A phenylalanine in a loop between helices marked this site on the target, an aspartyl-phosphate phosphatase Spo0E domain protein from Aneurinibacillus. The binder was a nanobody. Every structure here was predicted, and every verdict on binding was computed from those models rather than measured.

Target sequence: MNREECNHMSLAVEIEQKRSIMVEVAKQKNFNLSHPDVLRASQELDRLIEKQMKQIRKRNEQTESR

Starting nanobody: QVQLVESGGGLAQAGGSLRLSCAASGRSLNILMSAWFRQPPGKEREFVAAGVWHTGSTYYADSVKGRFTISRDNAKNTVYLQMNSLKPEDTAVYYCAAIVGDYDELFRHSGYWGQGTQVTVSS

The two are predicted to dock like this:
């Protein structure tokens, strides 16, 4: 497994961990979606998803060029 | 600037159905999480239903399980609450809440509440 594949798998694991945390935080706050802790957890998850999508796009562009 | 607008409230008979809608106005928006709350006359606002759209997971208050269904139409930036088998106890002002993300720039998330829509269920 090369470095890029290893990073992608680690990011996927981190995303699932943050997704679980976001759900638990939301439940703890009775789904008060204005609560700062819920917003922060949602923002962290989206940042990781954006990073994953950027990595996928970069890999696809490299494959397409070759 | 995002506004959430609820619609679909009104008068229903016990045993009847209503579908509430919550439309997010604004461009380049993604509804990431949504929830419905209700405030019965003279009572505190209480949780009804929630959706976490990254996973499609949904959650319901015990009093509405099996009768209400929350859903999202991503293309229309609209969240729905299908309310079946209505009871007089469901009489309340219903509020939509959502966490909305902006696709264009930073993943800035903000929580919004709608203004509410009245649901009245007569016996």
């Amino acid at each position: 497994m090369n470095r890029e594949e290893c990073n992608h798998m680690s990011l996927a694991v981190e995303i699932e961990q943050k997704r679980s945390i976001m759900v638990e935080v939301a439940k703890q706050k009775n789904f008060n979606l204005s609560h700062p802790d819920v917003l922060r957890a949602s923002q962290e998850l989206d940042r990781l998803i954006e990073k994953q999508m950027k990595q996928i796009r970069k890999r696809n562009e490299q494959t397409e060029s070759r | 600037q995002v506004q959430l607008v609820e619609s679909g409230g009104g008068l229903a008979q016990a045993g009847g159905s209503l579908r509430l809608s919550c439309a997010a106005s604004g461009r380049s928006l993604n509804i990431l999480m949504s929830a419905w709350f209700r405030q019965p006359p003279g009572k505190e606002r209480e949780f009804v239903a929630a959706g976490v759209w990254h996973t499609g997971s949904t959650y319901y208050a015990d009093s509405v399980k099996g009768r209400f269904t929350i859903s999202r139409d991503n293309a229309k930036n609209t969240v729905y609450l299908q309310m079946n088998s209505l009871k007089p106890e469901d009489t309340a002002v219903y509020y939509c809440a959502a966490i909305v993300g902006d696709y264009d720039e930073l993943f800035r998330h903000s929580g919004y509440w709608g203004q509410g829509t009245q649901v009245t269920v007569s016996s």

Numbering ran sequentially along each chain, not by an antibody scheme. The phenylalanine, target F31, lay against binder F37, F47, A50 and Y59. Nearby, binder M33 and I99 met target L33 and V38, while binder H109 hydrogen-bonded to target S42 and D46. Each variant was made by editing the incumbent, the best nanobody up to that point.

## Variant 1: V52->I

Binder V52, in CDR2, only grazed target M22, V23 and F31. The edit V52->I was predicted to improve binding, and this variant became the incumbent. I52 rested against target V23 and F31, so the added carbon probably closed a small gap between nonpolar surfaces.

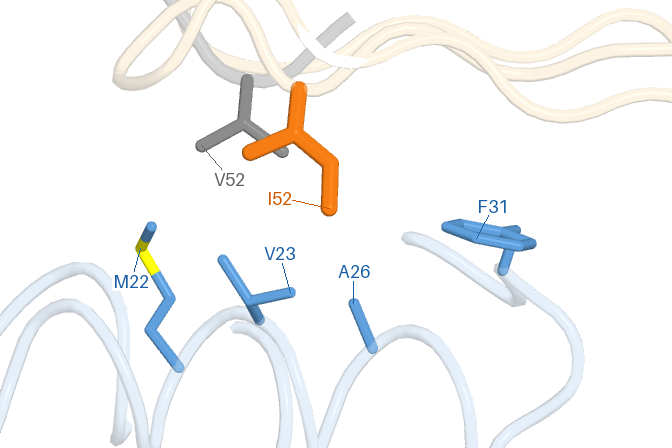
V52->I beside target M22, V23, A26 and F31, with the old side chain gray, the new one orange and target residues blue. The close-ups each come from a single predicted structure, whose polar contacts are dashed; the text counts only contacts that most of the models share.

## Variant 2: Y59->I and F107->V

Two aromatic residues became smaller, branched ones. Y59 in CDR2 had leaned on target K27 and F31, and F107 in CDR3 on target R47 and E50. The variant underperformed badly in silico and was dropped. It could not be placed reliably on the target. Losing the tyrosine beside target F31 was a plausible cause, but neither edit was tested alone.

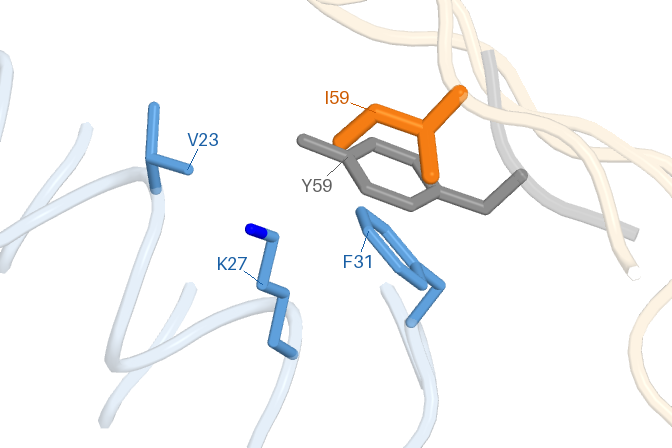
Y59->I with target V23, K27 and F31.

## Variant 3: I52->L and A98->S

I52 lay against target V23 and F31, whereas A98 in CDR3 just brushed target L33. Predicted binding hardly moved, and the incumbent stayed. L52 contacted target M22 as well as V23 and F31, and S98 remained peripheral. Position 52 seemed to accept either branching pattern in a hydrophobic side chain of this size.

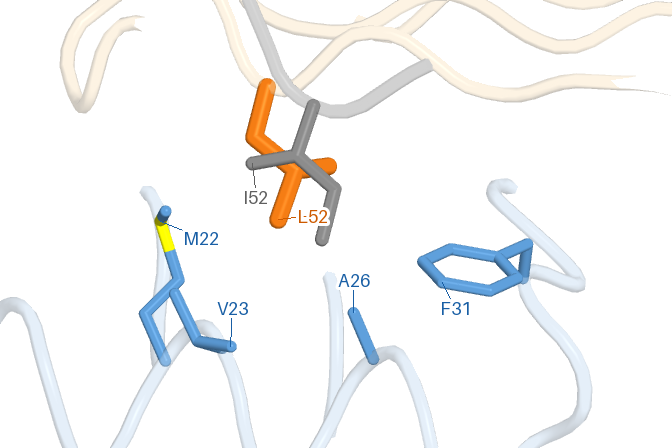
I52->L among target M22, V23, A26 and F31.

## Variant 4: S34->K and G111->R

Long, positive side chains replaced two small residues. Binder S34 in CDR1 had lightly touched target L33, and G111 in CDR3 had skimmed target L33 and L39. The pair was predicted to impair binding severely and was discarded. No dependable pose emerged, perhaps because this nonpolar patch offered too little room, or no partner for a buried charge.

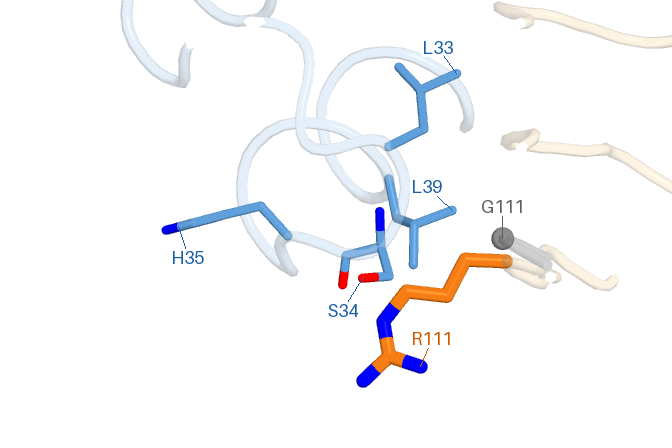
G111->R, laid onto the incumbent's pose, near target L33, S34, H35 and L39.

## Variant 5: A50->G and F107->Y

A50 in CDR2 sat against target F31, and F107 against target R47 and E50. Removing a methyl group from one and adding a hydroxyl to the other left the variant level with the incumbent in silico, so neither edit was kept. Both new residues made only faint contact, while binder A35 shifted from target L33 to F31, possibly making up for the missing methyl.

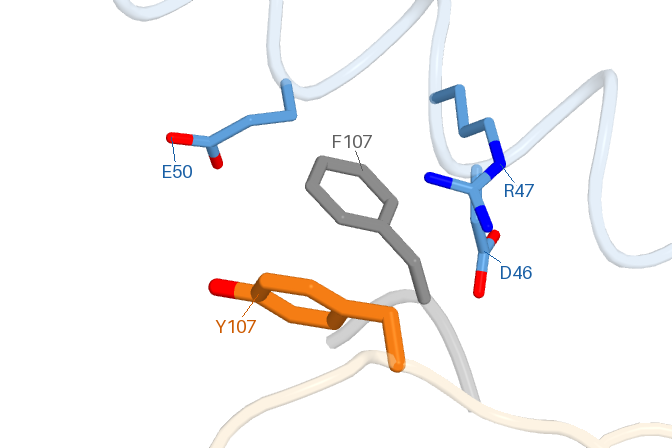
F107->Y alongside target D46, R47 and E50.

## Variant 6: M33->I and I99->M

Binder M33 in CDR1 touched target M22, L33 and V38, and I99 in CDR3 touched target L33, V38 and L39. Exchanging their side chains made no real difference to predicted binding, and the incumbent remained. Binder I33 met target M22, F31 and L33, while M99 met target L33 and S42. The hydrophobic patch apparently could repack without net benefit.

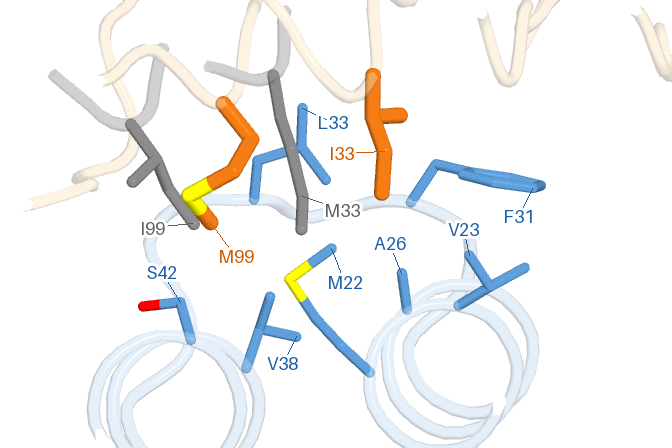
M33->I and I99->M with target M22, F31, L33, V38 and S42.

## Variant 7: I52->D

This edit put a carboxylate where I52 had contacted target V23 and F31. It was predicted to diminish binding, so isoleucine stayed. D52 still reached target V23 but no longer F31. Aspartate must shed water to enter a nonpolar environment, which likely explained why it fared worse than isoleucine or leucine.

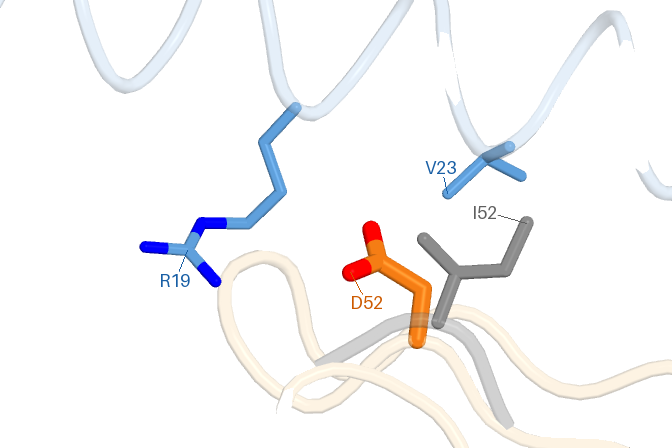
I52->D near target R19 and V23, with the old binder laid onto the new pose.

## Variant 8: I99->P and L106->I

Within CDR3, I99 nestled against target L33, V38 and L39, and L106 grazed target D46 and E50. In silico, the variant underperformed by a wide margin and was set aside. Its placement on the target was uncertain. Proline, which restricts the backbone and lacks an amide hydrogen, may have distorted the base of CDR3, although L106->I could have contributed.

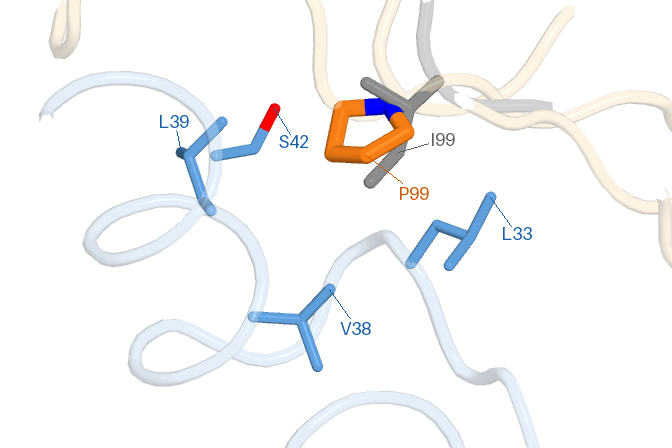
I99->P beside target L33, V38, L39 and S42.

## Variant 9: S34->T and T55->I

Binder S34 brushed target L33, and T55 in CDR2 rested on target R19. Predicted binding was essentially unchanged, and the edits were not adopted. T34 stayed marginal, and I55 reached target M22 as well as R19. Binder M33 lost its own contact with M22, so gains and losses may have cancelled.

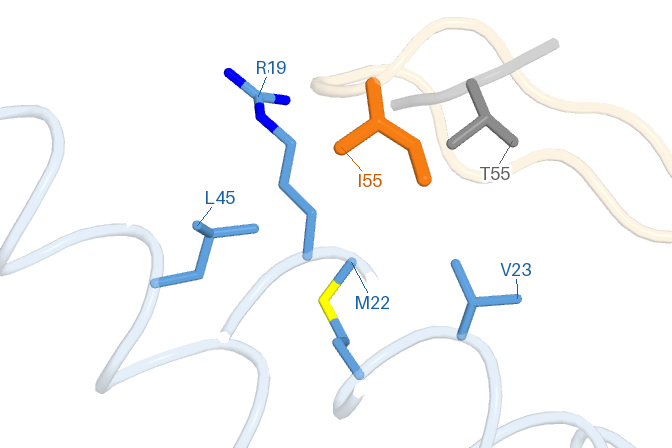
T55->I with target R19, M22, V23 and L45.

## Variant 10: S34->K and G111->W

Lysine again replaced binder S34, now with tryptophan in place of G111. Both old residues had skimmed target L33, and G111 also L39. A large loss of binding was predicted, and the incumbent stood. No trustworthy pose was found. Crowding was a reasonable guess, but since variant 4 also carried S34->K, bulk at 111 could not be blamed separately.

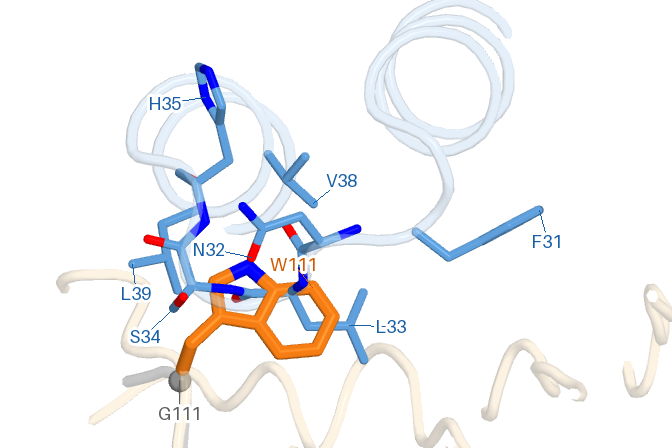
G111->W, laid onto the incumbent's pose, among target L33, S34, H35, V38 and L39.

## Variant 11: I99->L and G101->R

I99 contacted target L33, V38 and L39, while G101, also in CDR3, had no consistent partner. This variant outperformed the incumbent in silico and replaced it. L99 kept the old contacts and added target S42, and R101 formed a salt bridge with target D46. Pairing opposite charges from a previously idle position was an appealing explanation, though the leucine might have shared the credit.

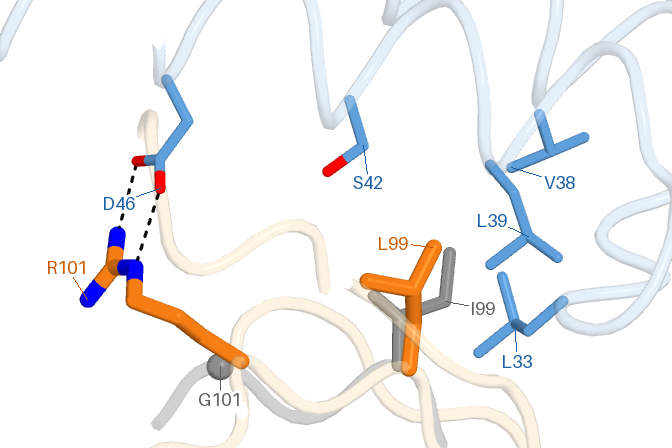
I99->L and G101->R with target L33, V38, L39, S42 and D46.

## Variant 12: S34->N and H109->N

Binder S34 lay at the fringe of target L33. H109 in CDR3 both pressed against and hydrogen-bonded to target S42, Q43 and D46. The two asparagines were predicted to impair binding and were rejected. N34 remained peripheral. N109 retained a hydrogen bond to target S42 and contact with Q43 but lost D46, and binder L99 slipped off target V38 and L39. Either loss could have mattered.

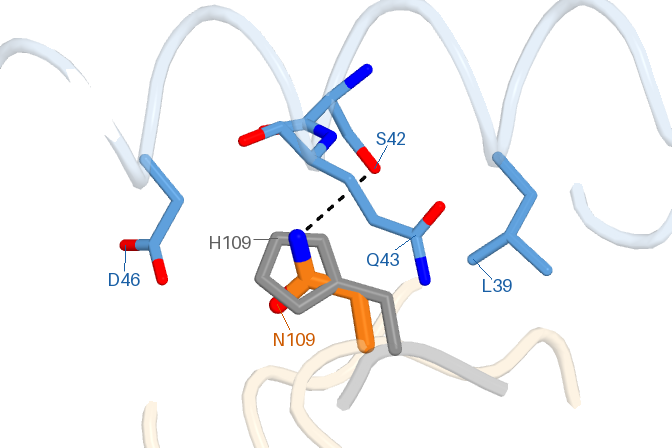
H109->N near target L39, S42, Q43 and D46.

## Variant 13: F107->P and H109->S

By now F107 only brushed target Q43 and D46, while H109 held its hydrogen bonds to target S42, Q43 and D46. Together the edits were predicted to boost binding, and both were carried forward. P107 settled on target I49, E50 and M53. S109 hydrogen-bonded to target S42 and D46, with a backbone hydrogen bond to D46 too. The smaller residues may have let CDR3 fit the helix more closely while preserving its link to D46.

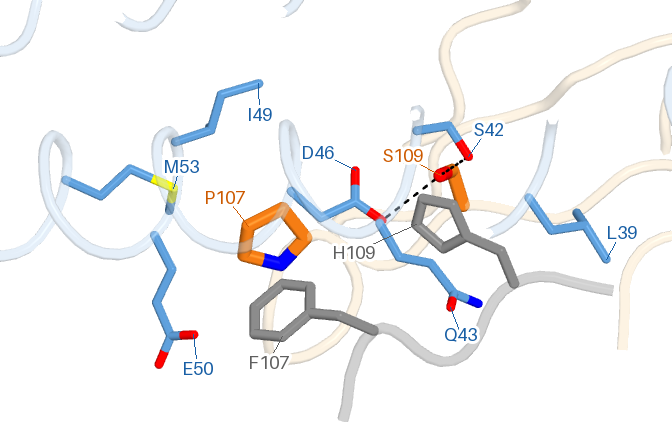
F107->P and H109->S along target S42, Q43, D46, I49, E50 and M53.

## Variant 14: R101->L and P107->R

R101 paired with target D46 and lay along L45 and I49, though close to the like charge of target R19. P107 covered target I49, E50 and M53. The variant heavily underperformed in silico and was abandoned. L101 merely grazed target D46, and R107 made only glancing contact with D46, I49 and M53. Losing the salt bridge and the snug packing together probably outweighed any relief from repulsion.

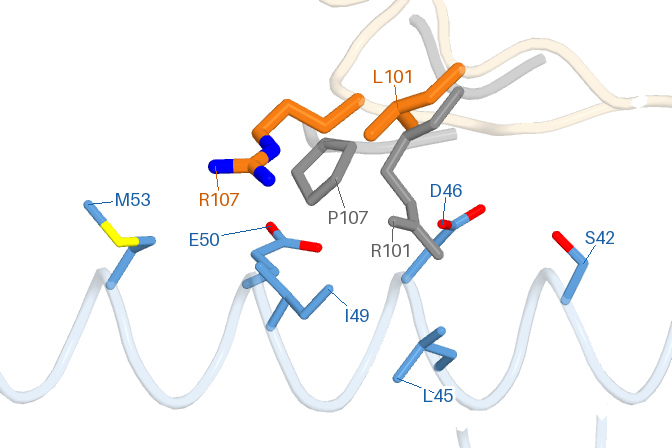
R101->L and P107->R with target L45, D46, I49, E50 and M53.

## Variant 15: Y103->F and G111->A

Y103 in CDR3 lightly touched target I49, and G111 skimmed target L33, S34 and L39. The computed result was about even, leaving the incumbent in place. F103 contacted target M53, and A111 fitted against target L33 and S34. There seemed to be room for a methyl at 111, but the added contacts brought no evident advantage.

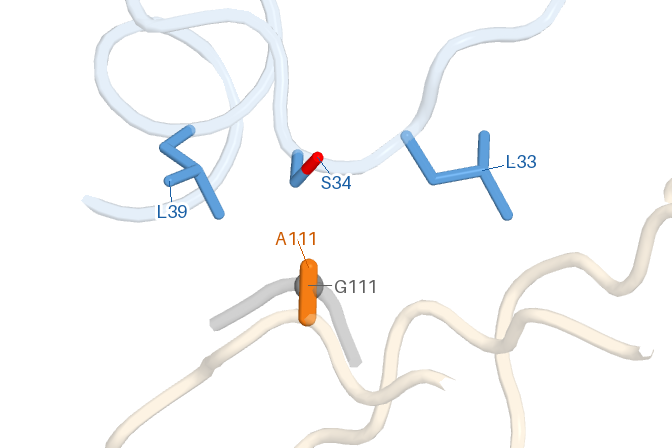
G111->A beside target L33, S34 and L39.

## Variant 16: L106->D and S109->T

L106 rested on target E50, and S109 hydrogen-bonded to target S42 and D46. These edits were predicted to diminish binding and were not retained. D106 had no stable contact, plausibly because target E50 repelled it. T109 still bonded to target D46 but only touched S42, and binder R101 came away from target L45 and I49. Either edit might have been responsible.

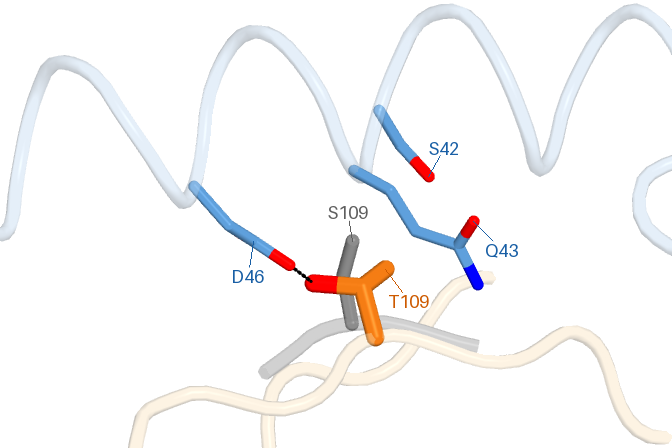
S109->T with target S42, Q43 and D46.

## Variant 17: L29->F and M33->I

In CDR1, L29 had no regular contact with the target, whereas M33 met target M22, V23, A26 and L33. The variant outperformed the incumbent in silico and took its place. F29 likewise found no steady partner, and binder I33 lay against target F31 and L33. The contacts did not readily explain the gain, especially as M33->I had also reached F31 in the neutral variant 6.

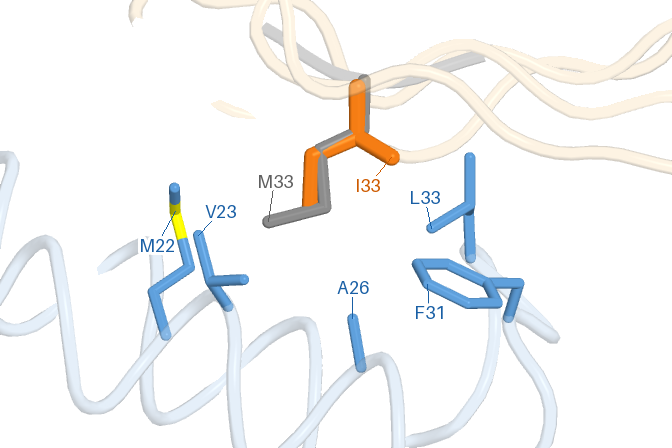
M33->I among target M22, V23, A26, F31 and L33.

## The resulting design

Variant 17 was the best overall and far outperformed the starting nanobody in silico. It carried L29->F, M33->I, V52->I, I99->L, G101->R, F107->P and H109->S.

Final sequence: QVQLVESGGGLAQAGGSLRLSCAASGRSFNILISAWFRQPPGKEREFVAAGIWHTGSTYYADSVKGRFTISRDNAKNTVYLQMNSLKPEDTAVYYCAALVRDYDELPRSSGYWGQGTQVTVSS

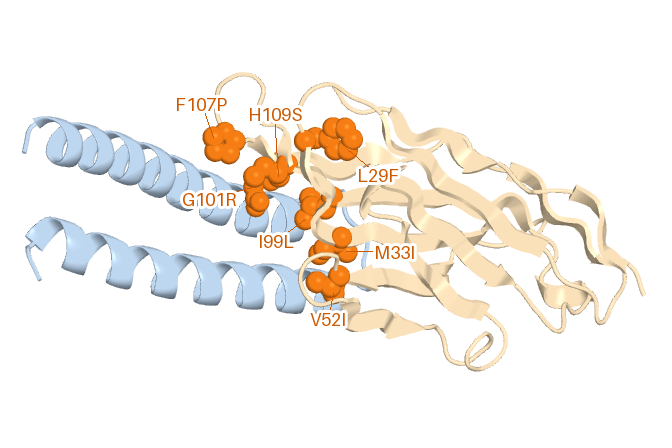
The whole final complex, with the target pale blue, the binder pale orange and side chains that differ from the start as orange spheres.

## What this target wanted

The predictions favored a hydrophobic cradle around target F31, built from binder I33, F37, F47, A50, I52 and Y59. Position 52 gave the clearest evidence, having been edited alone: isoleucine surpassed both valine and aspartate. Next to the cradle, binder L99 covered target M22, L33 and S42, and framework W113 hydrogen-bonded to target S34.

Along the helix bearing target D46, the models preferred arginine at binder 101 for a salt bridge and serine at 109 for hydrogen bonds to both S42 and D46. They also favored leucine at 106 against target E50 and a compact proline at 107 against target I49, E50 and M53. These preferences came from paired edits, so individual contributions remained uncertain.

The predictions argued against aspartate at binder 52 and, less directly, against aspartate at 106, proline at 99, lysine at 34 combined with bulk at 111, and giving up Y59 or the R101 and P107 pair.